The target is the ACT domain of GTP pyrophosphokinase from Photobacterium angustum.

Target sequence: TVRVTASERNGLLKELTNTLMNEKVKVAGMKSRVDYKKQMSIMDFELELTDLEVLGRVLKRIEQVKDVAEAKRLYG

Starting antibody Fv, numbered sequentially along each chain: VH: QVQLVQSGAEVKKPGASVKVSCKAFGYTFGDYLIHWVRQAPGQGLEWVGWIYPPLGLTNYAQKFQGRVTMTRDTSISTAYMELSRLRSDDTAVYYCARMDLGEDSGYLMDYWGQGTMVTVSS VL: DIQMTQSPSSVSASVGDRVTIACRASQSVNNNLNWYQQRPGKAPQLLIYAASNLQSGVPSRFSGSGSGTDFTLTINSLQPEDFATYYCQQLSISGATFGGGTKLEIK

The two are predicted to dock like this:
Amino acid sequence: TVRVTASERNGLLKELTNTLMNEKVKVAGMKSRVDYKKQMSIMDFELELTDLEVLGRVLKRIEQVKDVAEAKRLYG
Amino acid sequence: QVQLVQSGAEVKKPGASVKVSCKAFGYTFGDYLIHWVRQAPGQGLEWVGWIYPPLGLTNYAQKFQGRVTMTRDTSISTAYMELSRLRSDDTAVYYCARMDLGEDSGYLMDYWGQGTMVTVSS
Amino acid sequence: DIQMTQSPSSVSASVGDRVTIACRASQSVNNNLNWYQQRPGKAPQLLIYAASNLQSGVPSRFSGSGSGTDFTLTINSLQPEDFATYYCQQLSISGATFGGGTKLEIK
């Protein structure tokens, strides 16, 4: 699972999914919520990855998307 | 001209499943979310979930988690909603509606399908 | 989970009247608040988006106002085609919540 924390805006989902498609990553699912304390959108993407180098590249590219504050892997 | 055309009315027994289709015309299917919203007779509108067609990503209202499955066939610009283990209180008109994901769009449902009546009766 | 409370549940009015419908969110939705009209037997139609923006093709007698938690739809000089049910809606990628609806009936 990759958690993306970003300032909420329309169009963010489209940009994030385009980023994942361009990296040829399979997305098995997504959940989203708002962190009211930080006033941020939190999106958890379930990715099917077998390679840590691909994960590193994906996280870096996601963090380059406008309004994204953080992208990180969730363990567990 | 933008249009969403849904499949016809369904009559089902409790415990069965129903699958409703929503075919999109006049726009790029992959640029929009498809929401599903239902309305029981004489009642208000209730959001069921959405699907994002390019990846088949879905987001379901918690009430429907475990009973609803949304899919799509991008080759025919069609979204589907399947609701299982039907009960009498699932009787409703089911609508599809699109939402633009463009950066300058607002969060809104600008075009709606005509609705599909699903009746669940013993 | 954001709840939308809409009032009144029904209004009786005459052609030419001004009608005001209120919608309250259980927490701030900023301006992410839409209004829909639903005529009997028809799908809802978008009237107002982002609290105050008129959708293309919607007559200027409709207006929306508010931000945060308290929102208002106003219909000036009611016409016969305006007798319908009106819903407010908060909407984001996390989901949607509709108000309970306001049925506007001819007096």
């Amino acid at each position: 699972t990759v958690r993306v924390t970003a300032s909420e805006r329309n169009g963010l989902l489209k940009e994030l999914t385009n980023t994942l498609m361009n990296e040829k990553v399979k997305v098995a699912g997504m959940k989203s919520r708002v962190d009211y304390k930080k006033q941020m959108s939190i999106m958890d993407f379930e990715l099917e990855l077998t390679d840590l180098e691909v994960l590193g590249r994906v996280l870096k590219r996601i963090e380059q998307v406008k309004d994204v504050a953080e992208a990180k892997r969730l363990y567990g | 001209q933008v249009q969403l055309v849904q499949s016809g009315a369904e009559v089902k027994k409790p415990g069965a499943s129903v699958k409703v289709s929503c075919k999109a015309f006049g726009y790029t299917f992959g640029d929009y979310l498809i929401h599903w919203v239902r309305q029981a007779p004489g009642q208000g509108l209730e959001w069921v979930g959405w699907i994002y067609p390019p990846l088949g990503l879905t987001n379901y209202a918690q009430k429907f988690q475990g009973r609803v499955t949304m899919t799509r066939d991008t080759s025919i610009s069609t979204a589907y909603m399947e609701l299982s283990r039907l009960r009498s209180d699932d009787t409703a008109v089911y609508y599809c509606a699109r939402m633009d994901l463009g950066e300058d769009s607002g969060y809104l449902m600008d075009y709606w399908g005509q609705g599909t009546m699903v009746t669940v009766s013993s | 989970d954001i709840q939308m409370t809409q009032s009144p549940s029904s209004v009786s009015a005459s052609v030419g009247d001004r009608v005001t419908i209120a919608c309250r969110a259980s927490q701030s939705v900023n301006n992410n608040l839409n209004w829909y009209q639903q005529r009997p037997g028809k799908a809802p139609q978008l009237l107002i988006y982002a609290a105050s923006n008129l959708q293309s093709g919607v007559p200027s007698r409709f207006s929306g106002s508010g931000s945060g938690t308290d929102f208002t739809l106003t219909i000036n000089s009611l016409q016969p085609e305006d007798f319908a049910t009106y819903y407010c809606q908060q909407l984001s990628i996390s989901g949607a919540t509709f108000g309970g609806g306001t049925k506007l009936e001819i007096k």

All structures and binding outcomes here are computed predictions, not measurements.

Problem: Heavy-chain Asp100 makes a backbone hydrogen bond to target Asn10. Would Asp100 to Asn be considered an affinity-maturing substitution?

Solution: No, predicted affinity stays flat. Asn100 keeps the bond, which probably needs no side-chain charge.

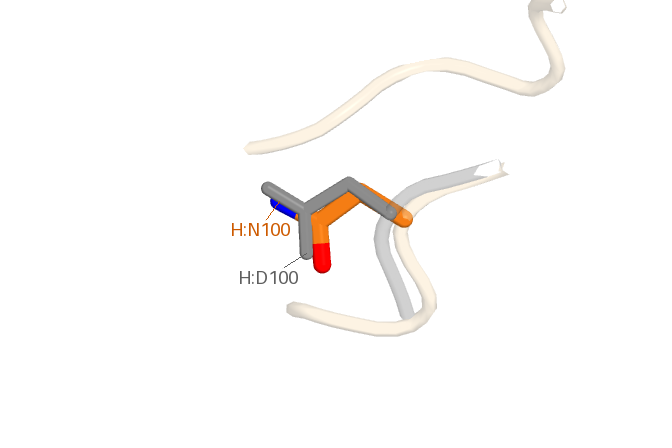
Heavy-chain Asp100 to Asn, old side chain gray and new orange, with no target residue (otherwise blue) near enough to draw. In every panel, a dashed line is a polar contact in that particular model; only those that persist from model to model count as bonds in the text.

Problem: Heavy-chain Tyr107 hydrogen-bonds to target Glu8, Arg9 and Asn10, while light-chain Ile93 rests against target Met43. If the starting design acquires Tyr107 to Arg and Ile93 to Val, which way does binding move?

Solution: Probably nowhere, by prediction. Arg107 forms a salt bridge with target Glu8, but Val93 loses Met43. With hydrogen bonds also gained and lost elsewhere, the effects may cancel.

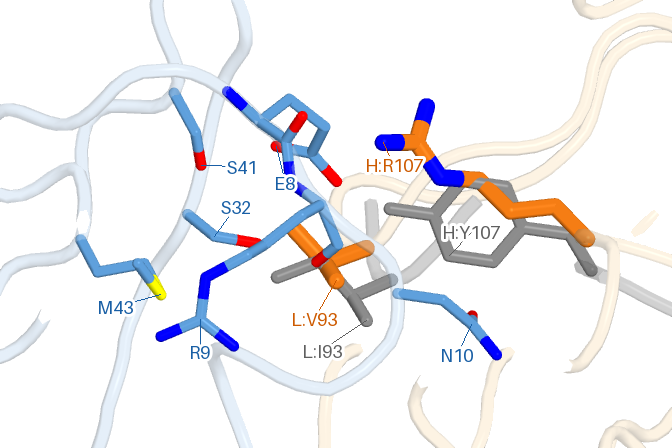
Heavy-chain Tyr107 to Arg and light-chain Ile93 to Val, with target Glu8, Asn10 and Met43.

Problem: Heavy-chain Leu55 lies against target Thr17, Met21 and Val27. What does Leu55 to Asn, with heavy-chain Tyr107 to Ala at the target's Glu8–Asn10 loop, do to affinity?

Solution: It leaves computed affinity alone. Both new side chains only graze the target, and the contacts do not explain why this is tolerated.

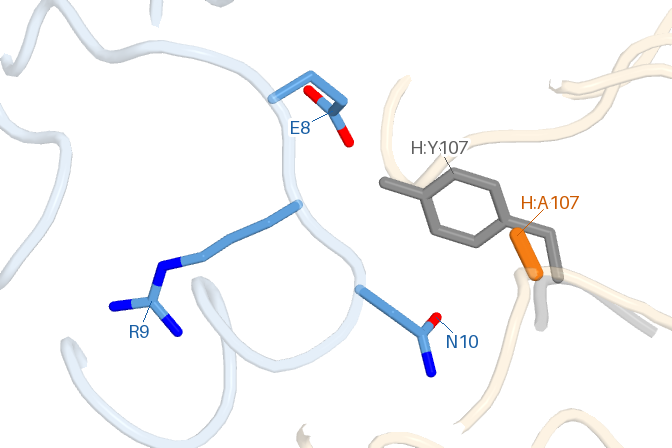
Heavy-chain Tyr107 to Ala, with target Glu8, Arg9 and Asn10.

Problem: Heavy-chain Asp31 forms a salt bridge with target Lys14. If we change Asp31 to Glu, and light-chain Ile93 to Ser beside target Met43, do we lose affinity?

Solution: No, predicted affinity is kept. The bridge disappears and Ser93 makes only faint contact, suggesting that neither original interaction is essential here.

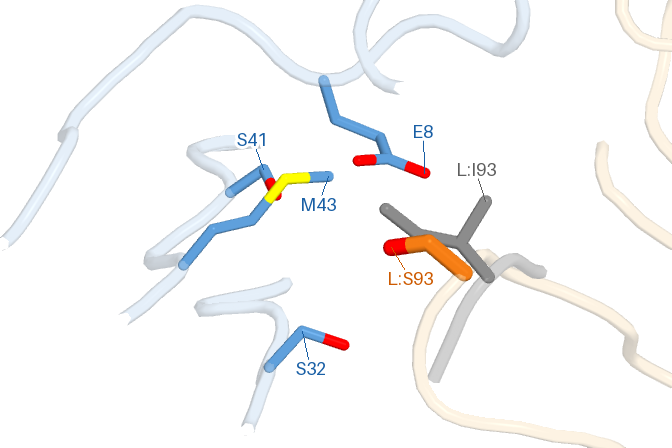
Light-chain Ile93 to Ser, with target Glu8, Ser32, Ser41 and Met43.

Problem: Light-chain Ser92, in CDR-L3, just brushes target Glu8. Does Ser92 to Val sacrifice binding strength?

Solution: No, predicted strength improves, and this candidate becomes the incumbent. Val92 settles against target Val34, and neighboring light-chain Ile93 gains target Leu13. A nonpolar side chain plausibly suits the valine on the target strand better than a hydroxyl does.

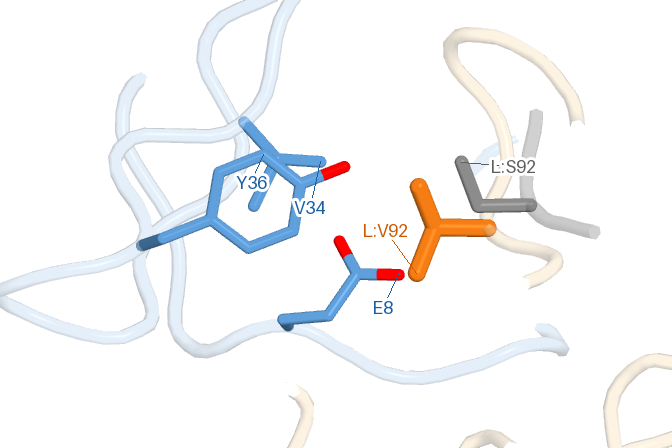
Light-chain Ser92 to Val, with target Glu8, Val34 and Tyr36.

Problem: Light-chain Asn30, in CDR-L1, touches and hydrogen-bonds to target Gln39. Is the Asn30 to Ile candidate a better binder than the incumbent?

Solution: No, they are predicted to be on par. Ile30 keeps the contact without the bond, which therefore seems to contribute little.

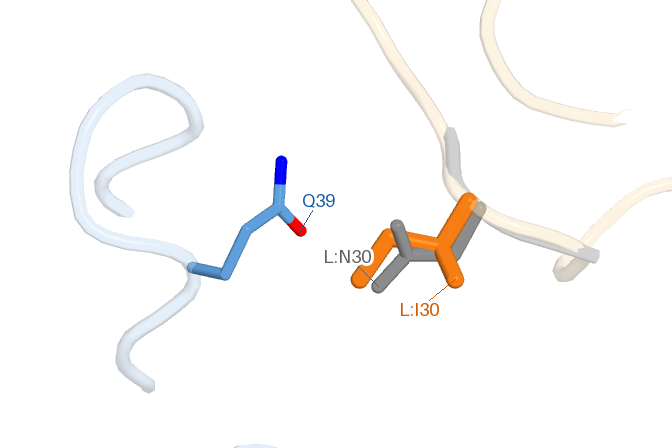
Light-chain Asn30 to Ile, with target Gln39.

Problem: Would light-chain Asn30 to Gly, at the same contact with target Gln39, mature affinity?

Solution: No, modelled affinity stays flat. Gly30 has no lasting contact. Either the old one is dispensable, or a new backbone bond from heavy-chain Ser105 to target Asn10, also seen with Ile30, compensates.

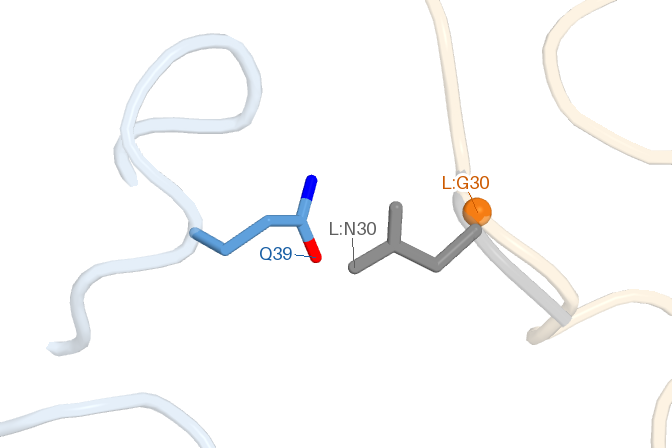
Light-chain Asn30 to Gly, with target Gln39.

Problem: Heavy-chain Leu101, in CDR-H3, leans on target Lys14. If the incumbent acquires Leu101 to Gln, where does binding go?

Solution: It is expected to stay level. Gln101 leans on the same lysine, probably because its methylene groups can stand in for leucine's carbons.

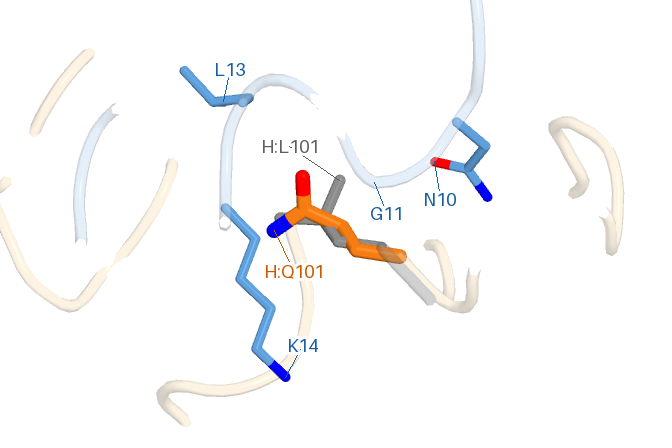
Heavy-chain Leu101 to Gln, with target Asn10, Gly11, Leu13 and Lys14.

Problem: Heavy-chain Gly106 makes a backbone bond to target Asn10, and light-chain Val92 meets target Val34. What do Gly106 to Tyr and Val92 to Ser do to affinity?

Solution: They leave predicted affinity about the same. Both interactions fade, but heavy-chain Leu57 and Leu101 shift onto target Phe45 and Leu13, which may offset the losses.

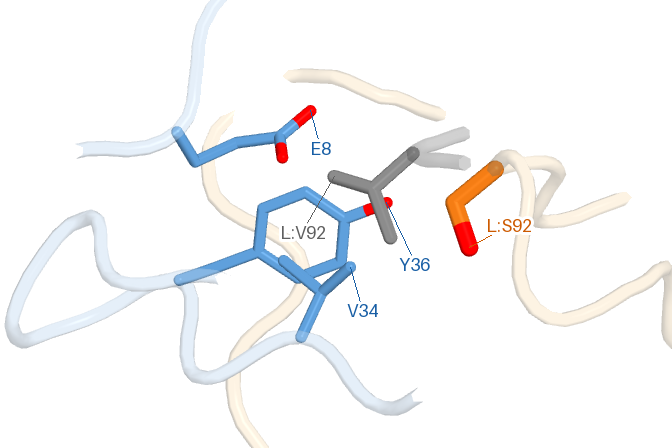
Light-chain Val92 to Ser, with target Glu8, Val34 and Tyr36.

Problem: Heavy-chain Leu33, in CDR-H1, lightly touches target Leu13. If we change Leu33 to His, do we lose affinity?

Solution: Yes, predicted affinity falls, so Leu33 stays. His33 still only skims Leu13, and light-chain Ile93 loses target Met43. A polar ring may fit poorly beside this hydrophobic helix residue, though the contacts offer little explanation.

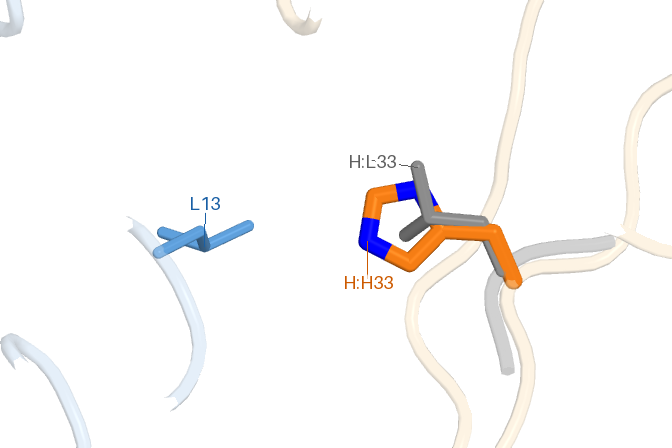
Heavy-chain Leu33 to His, with target Leu13.

Problem: Light-chain Val92 contacts target Val34, and light-chain Ile93 contacts target Leu13 and Met43. Do Val92 to Ser and Ile93 to Pro sacrifice binding strength?

Solution: Yes, computed strength drops, and the incumbent stands. Neither new residue packs closely, and heavy-chain Asp100 and Gly106 lose their bonds to target Asn10. Losing adjacent hydrophobic contacts, or constraining the loop with proline, could be responsible.

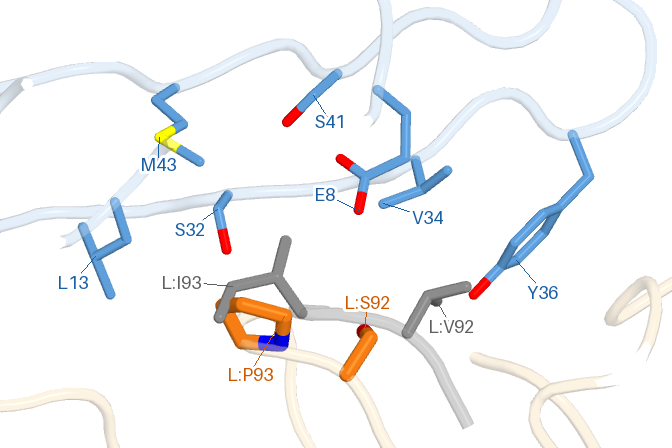
Light-chain Val92 to Ser and Ile93 to Pro, with target Leu13, Ser32, Val34 and Met43.

Problem: Heavy-chain Tyr107 lies along the target's Glu8–Asn10 loop and hydrogen-bonds to it. Is the Tyr107 to Thr candidate a better binder than the incumbent?

Solution: No, the prediction puts them level. Thr107 scarcely reaches target Asn10. As with Arg and Ala here, the aromatic ring appears dispensable.

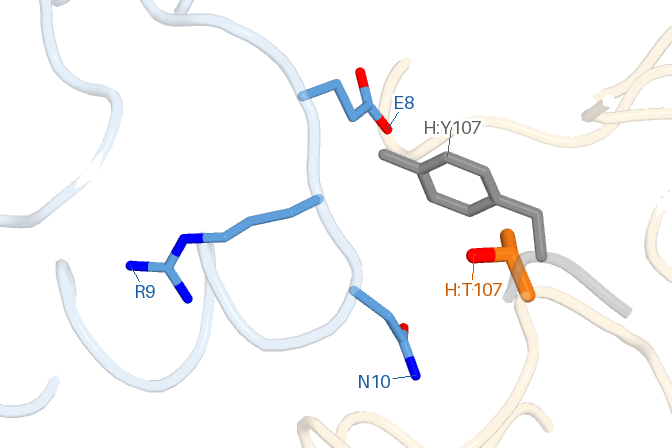
Heavy-chain Tyr107 to Thr, with target Glu8, Arg9 and Asn10.

Problem: Heavy-chain Pro54, in CDR-H2, makes no consistent target contact. Would Pro54 to Leu count as affinity-maturing?

Solution: Yes, predicted affinity rises, making this the incumbent. Leu54 reaches target Met21, and heavy-chain Leu101 gains target Leu13. The longer nonpolar side chain probably covers helix surface that proline leaves exposed.

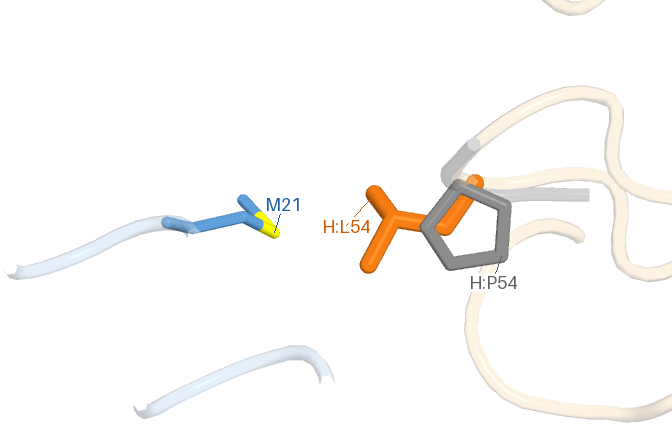
Heavy-chain Pro54 to Leu, with target Met21.

Problem: Heavy-chain Tyr107 still bonds to the target's Glu8–Asn10 loop, and light-chain Asn30 to target Gln39. With Tyr107 to Gln and Asn30 to Arg, which way would binding move?

Solution: Upward, by prediction, and both substitutions carry forward. Gln107 hydrogen-bonds to target Glu8 and Asn10. Arg30 lies against Gln39 and bonds to the Glu8 backbone, while light-chain Ile93 also engages Glu8. Holding this polar loop from both chains may help, but neither substitution can be credited alone.

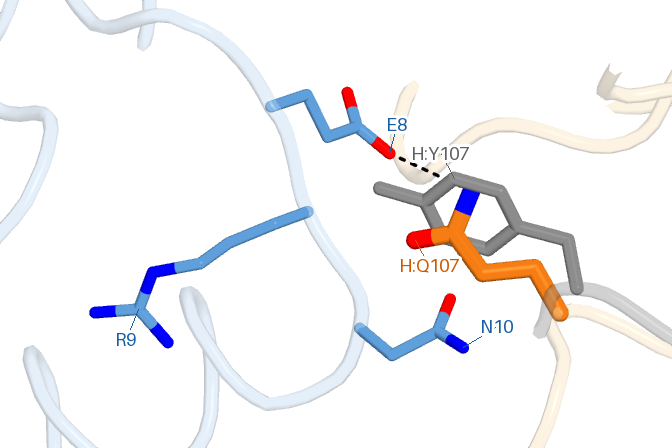
Heavy-chain Tyr107 to Gln, with target Glu8, Arg9 and Asn10.

Problem: Heavy-chain Met99 has no stable target contact, and light-chain Ser28 makes a backbone bond to target Gln39. What do Met99 to Gln and Ser28 to Asn do to affinity?

Solution: They raise predicted affinity, and both are kept. Gln99 hydrogen-bonds to target Asn10, while Asn28 retains its bond and nestles against Gln39. Either new amide may contribute, as their effects are not separated.

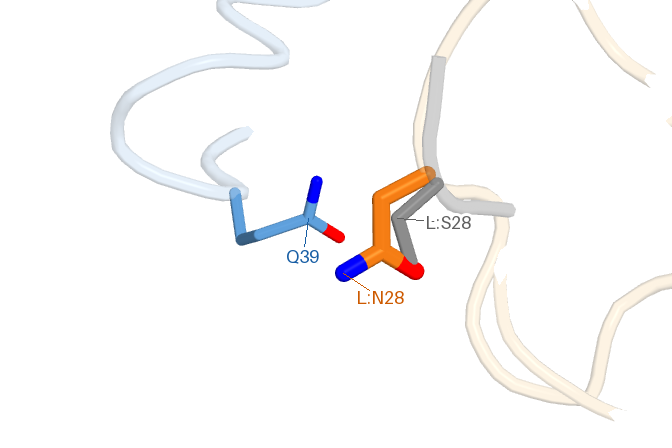
Light-chain Ser28 to Asn, with target Gln39.

The best design overall carries heavy-chain Leu54, Gln99 and Gln107 with light-chain Asn28, Arg30 and Val92. It is predicted to bind far better than the start, through a confidently modelled interface.

Final sequence: VH: QVQLVQSGAEVKKPGASVKVSCKAFGYTFGDYLIHWVRQAPGQGLEWVGWIYPLLGLTNYAQKFQGRVTMTRDTSISTAYMELSRLRSDDTAVYYCARQDLGEDSGQLMDYWGQGTMVTVSS VL: DIQMTQSPSSVSASVGDRVTIACRASQNVRNNLNWYQQRPGKAPQLLIYAASNLQSGVPSRFSGSGSGTDFTLTINSLQPEDFATYYCQQLVISGATFGGGTKLEIK

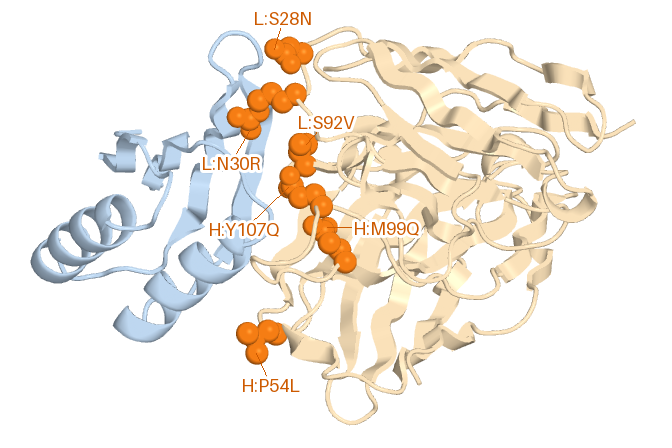
The final complex, target pale blue and binder pale orange, with substituted side chains as orange spheres.

The predictions favor nonpolar cover for the target's helix and strands: heavy-chain Leu33 and Trp50 at target Leu13, heavy-chain Leu54 and Leu55 at target Met21, heavy-chain Leu57 at target Met30, and light-chain Val92 and Ile93 at target Val34 and Leu13. The target's loops appear to want polar partners. Heavy-chain Gln99, Gln107 and the CDR-H3 backbone engage target Asn10 and Glu8, while light-chain Asn28 and Arg30 meet target Gln39.

Several contacts tolerate replacement without predicted gain, including those of heavy-chain Leu55 and Leu101. The predictions argue against histidine at heavy-chain position 33, and against pairing serine at light-chain position 92 with proline at 93.